Q: What surface of the target, a DUF309 domain-containing protein from Megalodesulfovibrio gigas, does this antibody Fv cover?

Target sequence: MLLQAVAAFNARAYWDCHYLLEPLWLADRNPTRDFFKGLIQVAGGLYHVDRNNRAGAVSLLHKGPAYLRPFAPQCQGLDVAACRIQAAAVLEFVQAVPPALPLPALPDTLRPRL

Starting design: VH: QVQLVQSGAEVKKPGSSVKVSCKASGGTGDYNLISWVRQAPGQGLEWMGWIKQLLDITNYAQKFQGRVIITADESSNTAYMELNSLKSEDTAVYYCAKQRRLFDLGGVSPMRYVLPIWGQGTMVTVSS VL: DIVLTQTPLSLPVSLGDQASISCRSSQSLVSSNGNTYLHWYLQKPGQSPKLLIYKVSNRASGVPDRFSGSGSGTDFTLKISRVEAEDLGVYFCSQTLSKDTETFGAGTKLELK

Computed backbone of the complex, before any changes:
Amino acid sequence: MLLQAVAAFNARAYWDCHYLLEPLWLADRNPTRDFFKGLIQVAGGLYHVDRNNRAGAVSLLHKGPAYLRPFAPQCQGLDVAACRIQAAAVLEFVQAVPPALPLPALPDTLRPRL
Amino acid sequence: QVQLVQSGAEVKKPGSSVKVSCKASGGTGDYNLISWVRQAPGQGLEWMGWIKQLLDITNYAQKFQGRVIITADESSNTAYMELNSLKSEDTAVYYCAKQRRLFDLGGVSPMRYVLPIWGQGTMVTVSS
Amino acid sequence: DIVLTQTPLSLPVSLGDQASISCRSSQSLVSSNGNTYLHWYLQKPGQSPKLLIYKVSNRASGVPDRFSGSGSGTDFTLKISRVEAEDLGVYFCSQTLSKDTETFGAGTKLELK
């Protein structure tokens, strides 16, 4: 259910968010399959940030928004353009941290909302 | 129906590494969730780990932590399992299996799975 | 870590017999949603394992109704009402209560006397 996945995302429960989106992605055989994939990967990137996995965070915060691009500005009631901007800001934050240092806690002001 | 086809049998020396491939074909070609399970001759099934390709997330059984690397290549719909520092005890058939999620009502979590689709297995023999 | 203990390890039968295989879990396999995540696989000689039963009692597609699963909490049973030659092989119970791991019982070999 997309609304439940949005609630999980906004509650910073990114593992649960991706689990709720997976059935929608698996069932979709249309180009909108990539809309769900992009959302899953944005959530996964944030999951990696919170688990101090720099490589995973950079990879998915790059790929996820790329999959979402054809669905901007809005898809299925979600502001895709805003999601892509917010994910890019998080990616910028992660990439500004020197590679030898652990990722700090993501500031609340950078947490994306759907 | 999705099919999983694994690479061929291998004979390895102790201390070396092996990399087994698992290619998904048929169906939609979705290659998101792959588990790796091994079976030593005459023994039971031993879960090694899984990869969630969509998120590049891996989870390894504690026994294999530090020796196993599970990866996937989305462009070829292929998962790989690499086992390093091989010992004679690693002689086994290595299976890949695709997860099917169990979608139960009752909230955000937990989501569970079963393994309905298995590859044919890859025999890896470790001997000097 | 959840440990699954199967008994017996070997079960000699004649064709047409009823067979019963036990799986005991070191802890309850009941999730907070009320579901129980105990599954059964059959590995026939020379073949890959195949899903037989999921969530205690649900037969996978194509599995004959002579197979039934039962149990609750920590104690589970797989029954075969009339054993056929195609049923011979090794039966494994497994659990996926934890979203991060899967464990298997040691297996029960169903074989001809």

A: A mostly helical face, where the target's aromatic W15, H18, Y19 and W25 lie among charged residues such as E22, R33 and K37. The starting design reaches it mainly through its VH loops. Numbering runs sequentially along each chain, with no antibody scheme. Binder residues carry VH or VL, and unprefixed residues are the target's. All structures and binding changes here are computed predictions, not measurements.

Q: Does VL K99F loosen the binder's hold on the target?

A: No, the predicted hold is about the same. Neither lysine nor phenylalanine at this CDR-L3 position makes a lasting target contact, which probably explains why trading a charge for a ring matters so little. The starting design remains the running best.

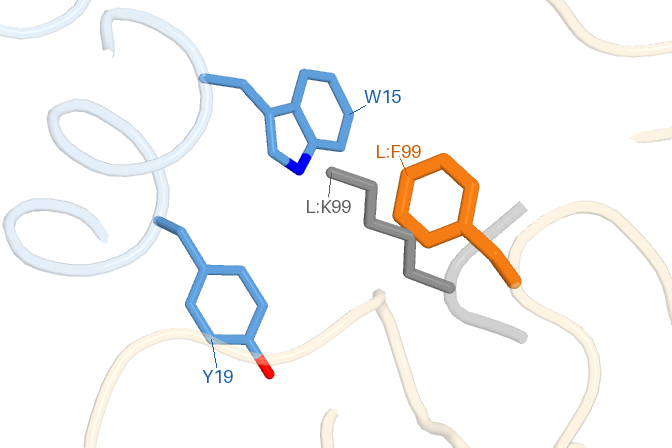
VL K99F with target W15 and Y19; in the close-ups, the old side chain is gray, the new one orange and target residues blue. These views use one predicted model apiece and draw its polar contacts as dashes; the text follows the consensus of the predictions, so the two can differ.

Q: Does the VH L55E+R101T variant outperform the running best?

A: No, it is predicted to bind far worse, and both mutations are dropped. VH L55 in CDR-H2 rests against H18, I40 and L60, with a backbone hydrogen bond to H48. VH R101 in CDR-H3 lies against Y19, hydrogen-bonds to its backbone and forms a salt bridge with E22. The variant has no reliable modelled pose, so its contacts cannot be read. A charge in a largely nonpolar spot and the loss of arginine's charge could each hurt, but this pair cannot separate them.

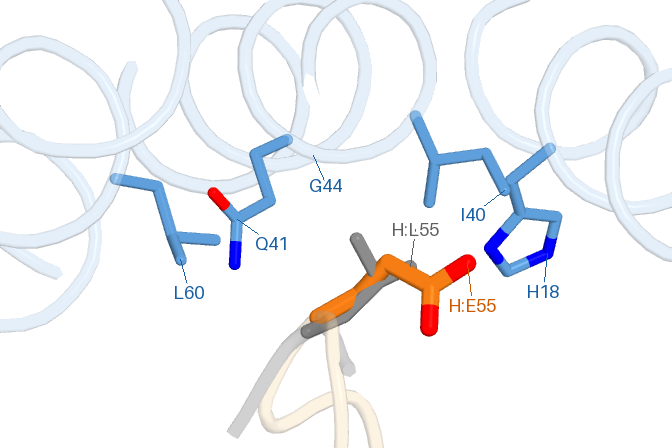
VH L55E with target H18, I40, Q41, G44 and L60.

Q: Would VH L55N alone make a stronger or weaker binder?

A: Weaker, by prediction, so leucine stays. Asparagine keeps the backbone bond to H48 and still touches I40, but loses H18 and L60. New contacts elsewhere, including a salt bridge from framework residue VH E74 to K63, do not compensate. The likely lesson is that this spot prefers a hydrophobic side chain to a polar one of similar size.

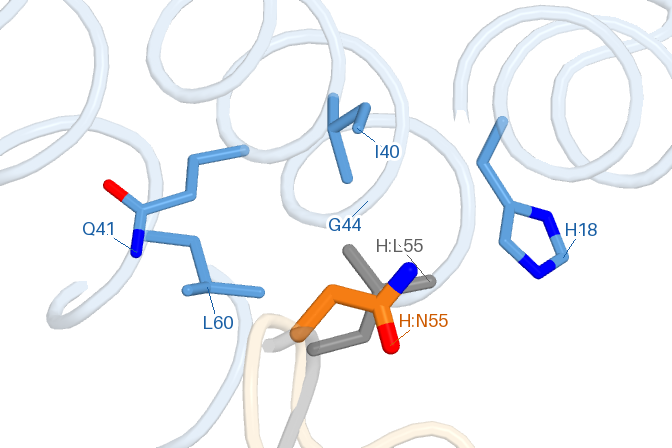
VH L55N with target H18, I40, Q41, G44 and L60.

Q: Does VH I57M+VL D100S make the binder stick better?

A: Yes, predicted binding improves, and this becomes the running best. In CDR-H2, VH I57 touches W15, Y47 and H48; methionine keeps W15 and Y47, while VH L55 loses its contact with I40. VL position 100, in CDR-L3, has no lasting contact before or after. Flexible methionine may settle better among the aromatic rings, but the contacts do not explain the gain, and neither mutation can take sole credit.

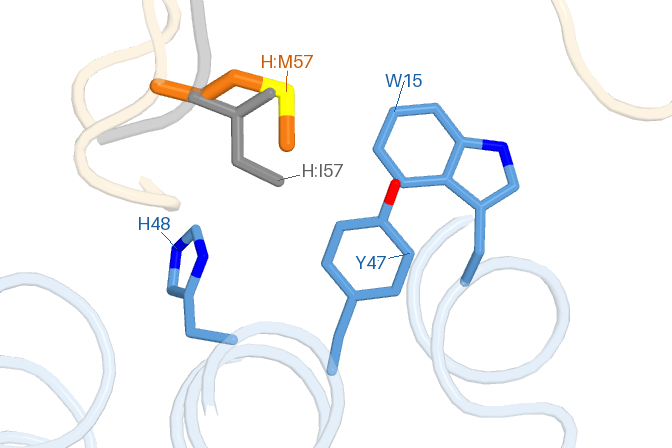
VH I57M with target W15, Y47 and H48.

Q: Does VH R101S weaken or strengthen binding?

A: It weakens predicted binding and is not kept. In the running best, the arginine lies along Y19 and E22 and pairs with the charge on E22. Serine only grazes L26. Although VH D30 gains a salt bridge with R33, a short, neutral side chain apparently cannot replace arginine's reach and charge.

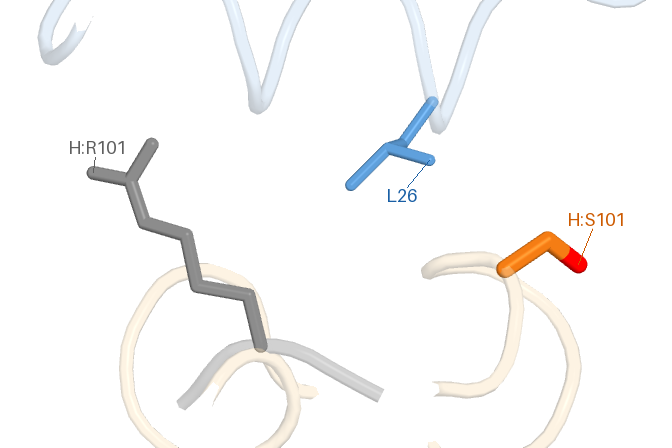
VH R101S with target L26, the old binder overlaid on the new pose.

Q: Does VH G29A reduce the hold on the target?

A: No, the modelled hold is essentially unchanged, and the running best stands. This CDR-H1 glycine only brushes W25 and R33, and alanine makes no lasting contact. There seems to be little here to lose.

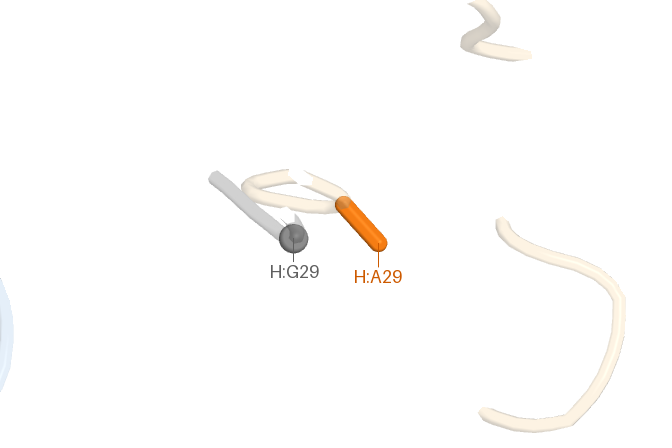
VH G29A, with no target residue near enough to draw.

Q: Does VH K52Y+VL S98N outperform the running best?

A: Yes, it does in the prediction, and both mutations carry forward. VH K52 in CDR-H2 hydrogen-bonds to H18 and forms a salt bridge with E22. Tyrosine hydrogen-bonds to both and also sets its ring against H18. Nearby, VH M57 trades Y47 for H48, and VH R101 gains a hydrogen bond to H18 while losing contact with Y19. VL position 98 in CDR-L3 stays out of steady contact. Tyrosine's mix of ring and hydroxyl is a plausible cause, but the pair does not isolate it.

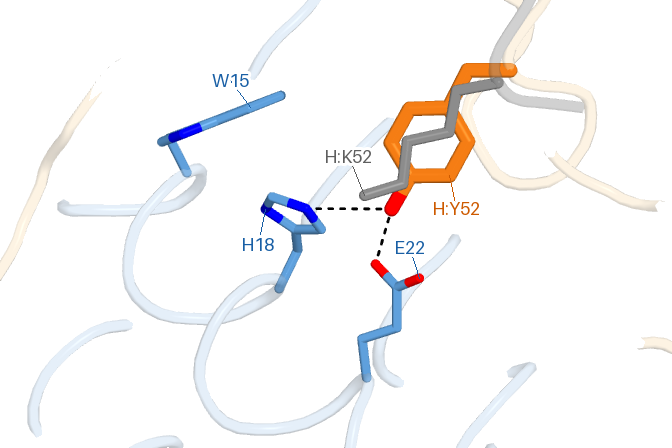
VH K52Y with target W15, H18 and E22.

Q: Would VH L54F+S109M give a stronger or weaker binder?

A: A much weaker one is predicted, so neither is kept. At VH position 54 in CDR-H2, phenylalanine touches the same residues as leucine, W25, K37, I40 and Q41, and keeps the backbone bond to Q41. In CDR-H3, VH S109 just skims W15, whereas methionine bonds to it through the backbone. Elsewhere VH M57 regains Y47, but VH L55 loses W15 and VH V108 loses D16. The added bulk may displace neighbours, though these small shifts hardly explain so large a drop, and either mutation could be responsible.

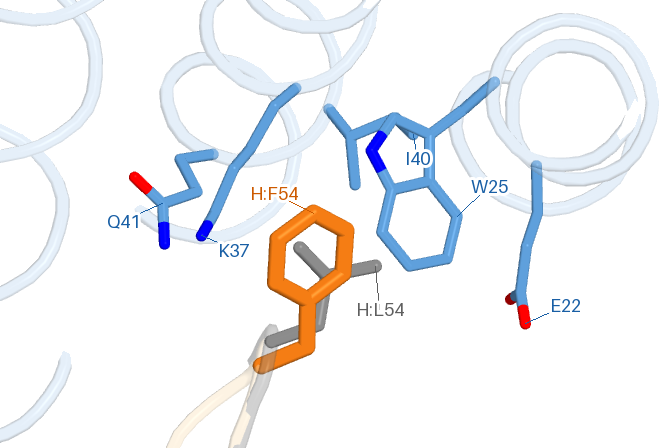
VH L54F with target E22, W25, K37, I40 and Q41.

Q: Does VH D56H help the binder stick?

A: Yes, computed binding improves, making this the running best. The CDR-H2 aspartate hydrogen-bonds to S59 and forms a salt bridge with K63. Histidine gives those up and lies against the target's G56, S59 and L60. Salt bridges also appear from VH D30 to R33 and K37, and from VH E74 to K63. A ring probably suits this patch because glycine leaves room for it against the helix, and K63 still finds an acidic partner.

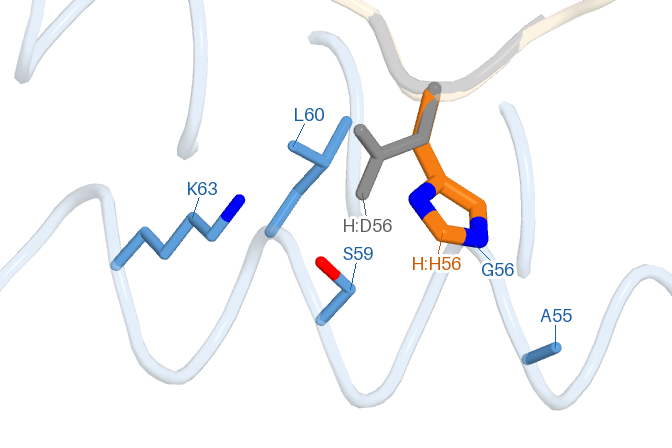
VH D56H with target A55, G56, S59, L60 and K63.

Q: Does VH Q99V weaken or strengthen binding?

A: Neither; predicted binding is steady, and the running best is unchanged. This CDR-H3 position makes no lasting target contact with either side chain. VH T28 loses R29, VH M111 loses W15 and VH Y52 loses its hydrogen bond to H18, suggesting these contacts are dispensable.

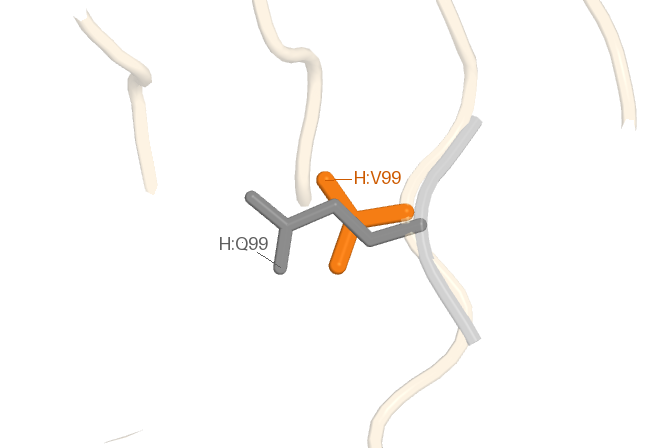
VH Q99V, with no target residue within drawing range.

Q: Does VH G107F loosen the hold?

A: Yes, the predicted hold is reduced, so glycine stays. VH G107 in CDR-H3 makes a backbone hydrogen bond to Y19. Phenylalanine loses it and only glances off Y19, and the salt bridge from VH E74 to K63 also goes. Glycine probably lets the loop take a shape, or approach at a distance, that a bulky side chain prevents.

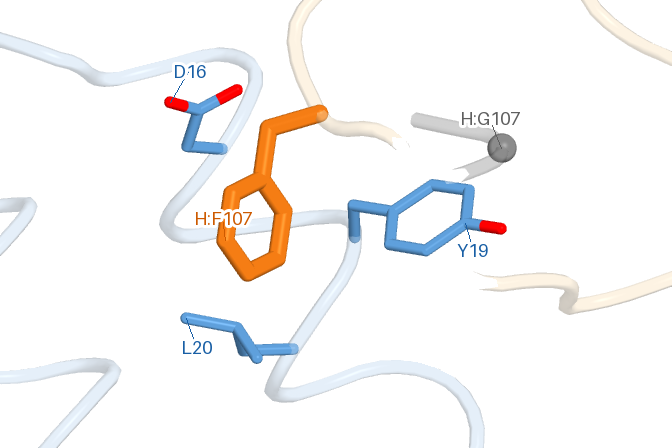
VH G107F with target D16, Y19 and L20, the old binder overlaid on the new pose.

Q: Does VH Q99V+Y113F outperform the running best?

A: No, they are predicted to perform alike, and the pair is not adopted. Neither CDR-H3 position has a lasting target contact before or after. The VH D30 salt bridge with K37 and the VH M111 contact with W15 disappear at no evident cost.

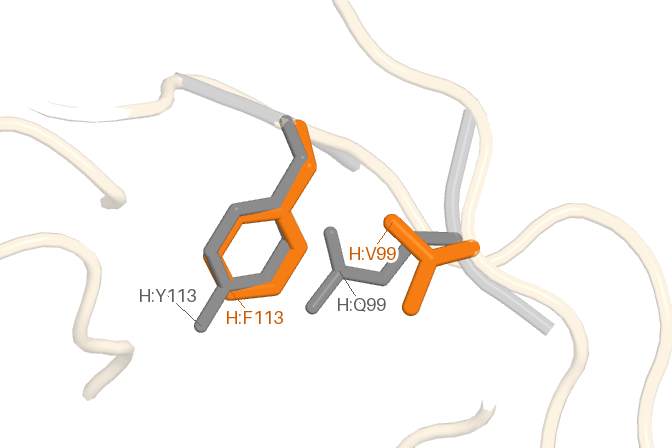
VH Q99V+Y113F, with no target residue close enough to show.

Q: Would VH Y52N+Y113F be a stronger or weaker binder?

A: Neither; it is comparable in the prediction, so the running best stays. Asparagine loses the hydrogen bonds that VH Y52 makes to H18 and E22, and VH position 113 remains out of contact. VH G107 also loses its bond to Y19, among other losses, while VH R101 settles against E22 and VH S109 gains a backbone bond to W15. Those gains may compensate. Tyrosine is evidently not essential here, which cautions against crediting it for the earlier improvement.

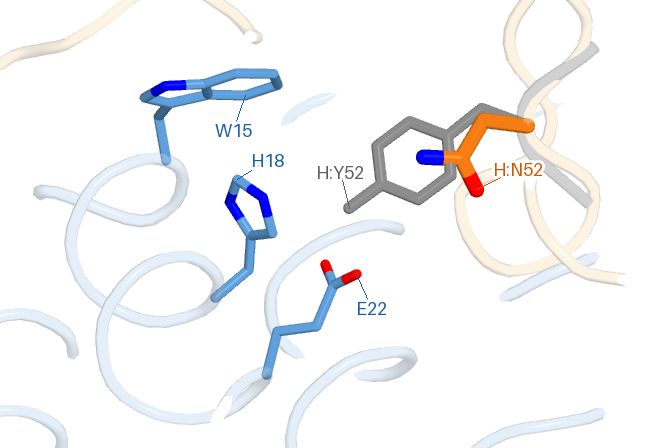
VH Y52N with target W15, H18 and E22.

Q: Does VH F103V make the binder stick better?

A: No, predicted binding is far worse, and the mutation is dropped. VH F103 in CDR-H3 spreads across Y19, E22, P23 and L26, whereas valine scarcely reaches Y19. VH D30 also loses its salt bridges with R33 and K37, and new contacts from VH H56 and VH R101 do not make up the difference. Being hydrophobic seems insufficient: this patch appears to need the ring's breadth.

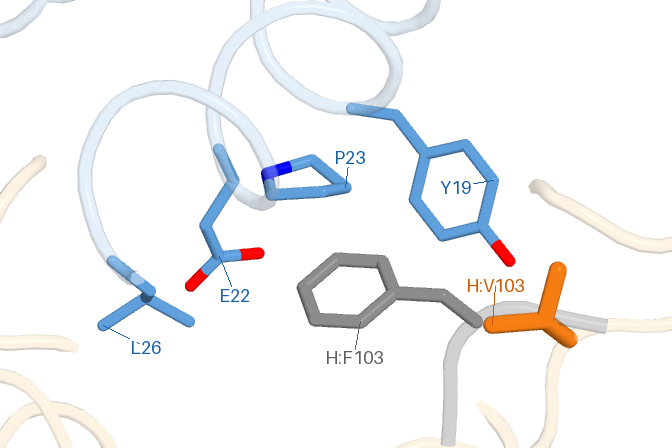
VH F103V with target Y19, E22, P23 and L26.

Q: Which design is best overall?

A: The one carrying VH K52Y+D56H+I57M and VL S98N+D100S. It is predicted to bind far better than the start, with a confidently modelled interface.

Final design: VH: QVQLVQSGAEVKKPGSSVKVSCKASGGTGDYNLISWVRQAPGQGLEWMGWIYQLLHMTNYAQKFQGRVIITADESSNTAYMELNSLKSEDTAVYYCAKQRRLFDLGGVSPMRYVLPIWGQGTMVTVSS VL: DIVLTQTPLSLPVSLGDQASISCRSSQSLVSSNGNTYLHWYLQKPGQSPKLLIYKVSNRASGVPDRFSGSGSGTDFTLKISRVEAEDLGVYFCSQTLNKSTETFGAGTKLELK

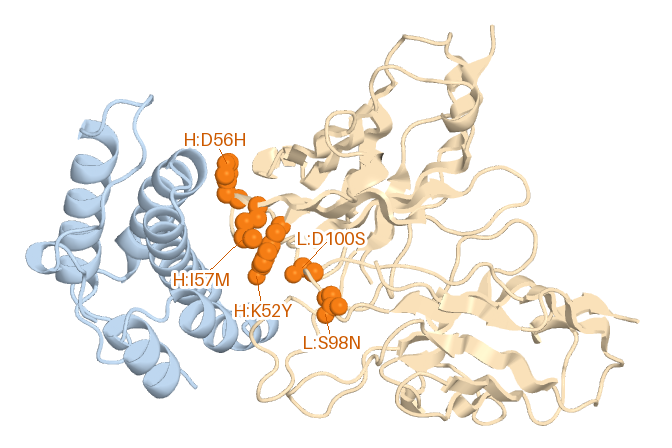
The whole final complex, with the target pale blue, the binder pale orange and side chains that differ from the start as orange spheres.

Q: What does this target want from a binder?

A: The predictions favor an interface carried by VH. In CDR-H3, they favor a broad aromatic ring at VH 103 over Y19 through L26, a long, positive side chain at VH 101 for E22, and glycine at VH 107 beside Y19. In CDR-H2, they favor hydrophobic leucine at VH 55 and histidine over aspartate at VH 56. Leucine at VH 54 and methionine at VH 57 are sensible choices, though only changed in paired mutations, while VH 52 accepts tyrosine or asparagine. Acidic VH D30 and VH E74 complement R33, K37 and K63, although their salt bridges come and go.

The predictions argue against shrinking VH 101 or 103, making VH 55 polar, adding bulk at VH 107, or enlarging VH 54 and 109 together.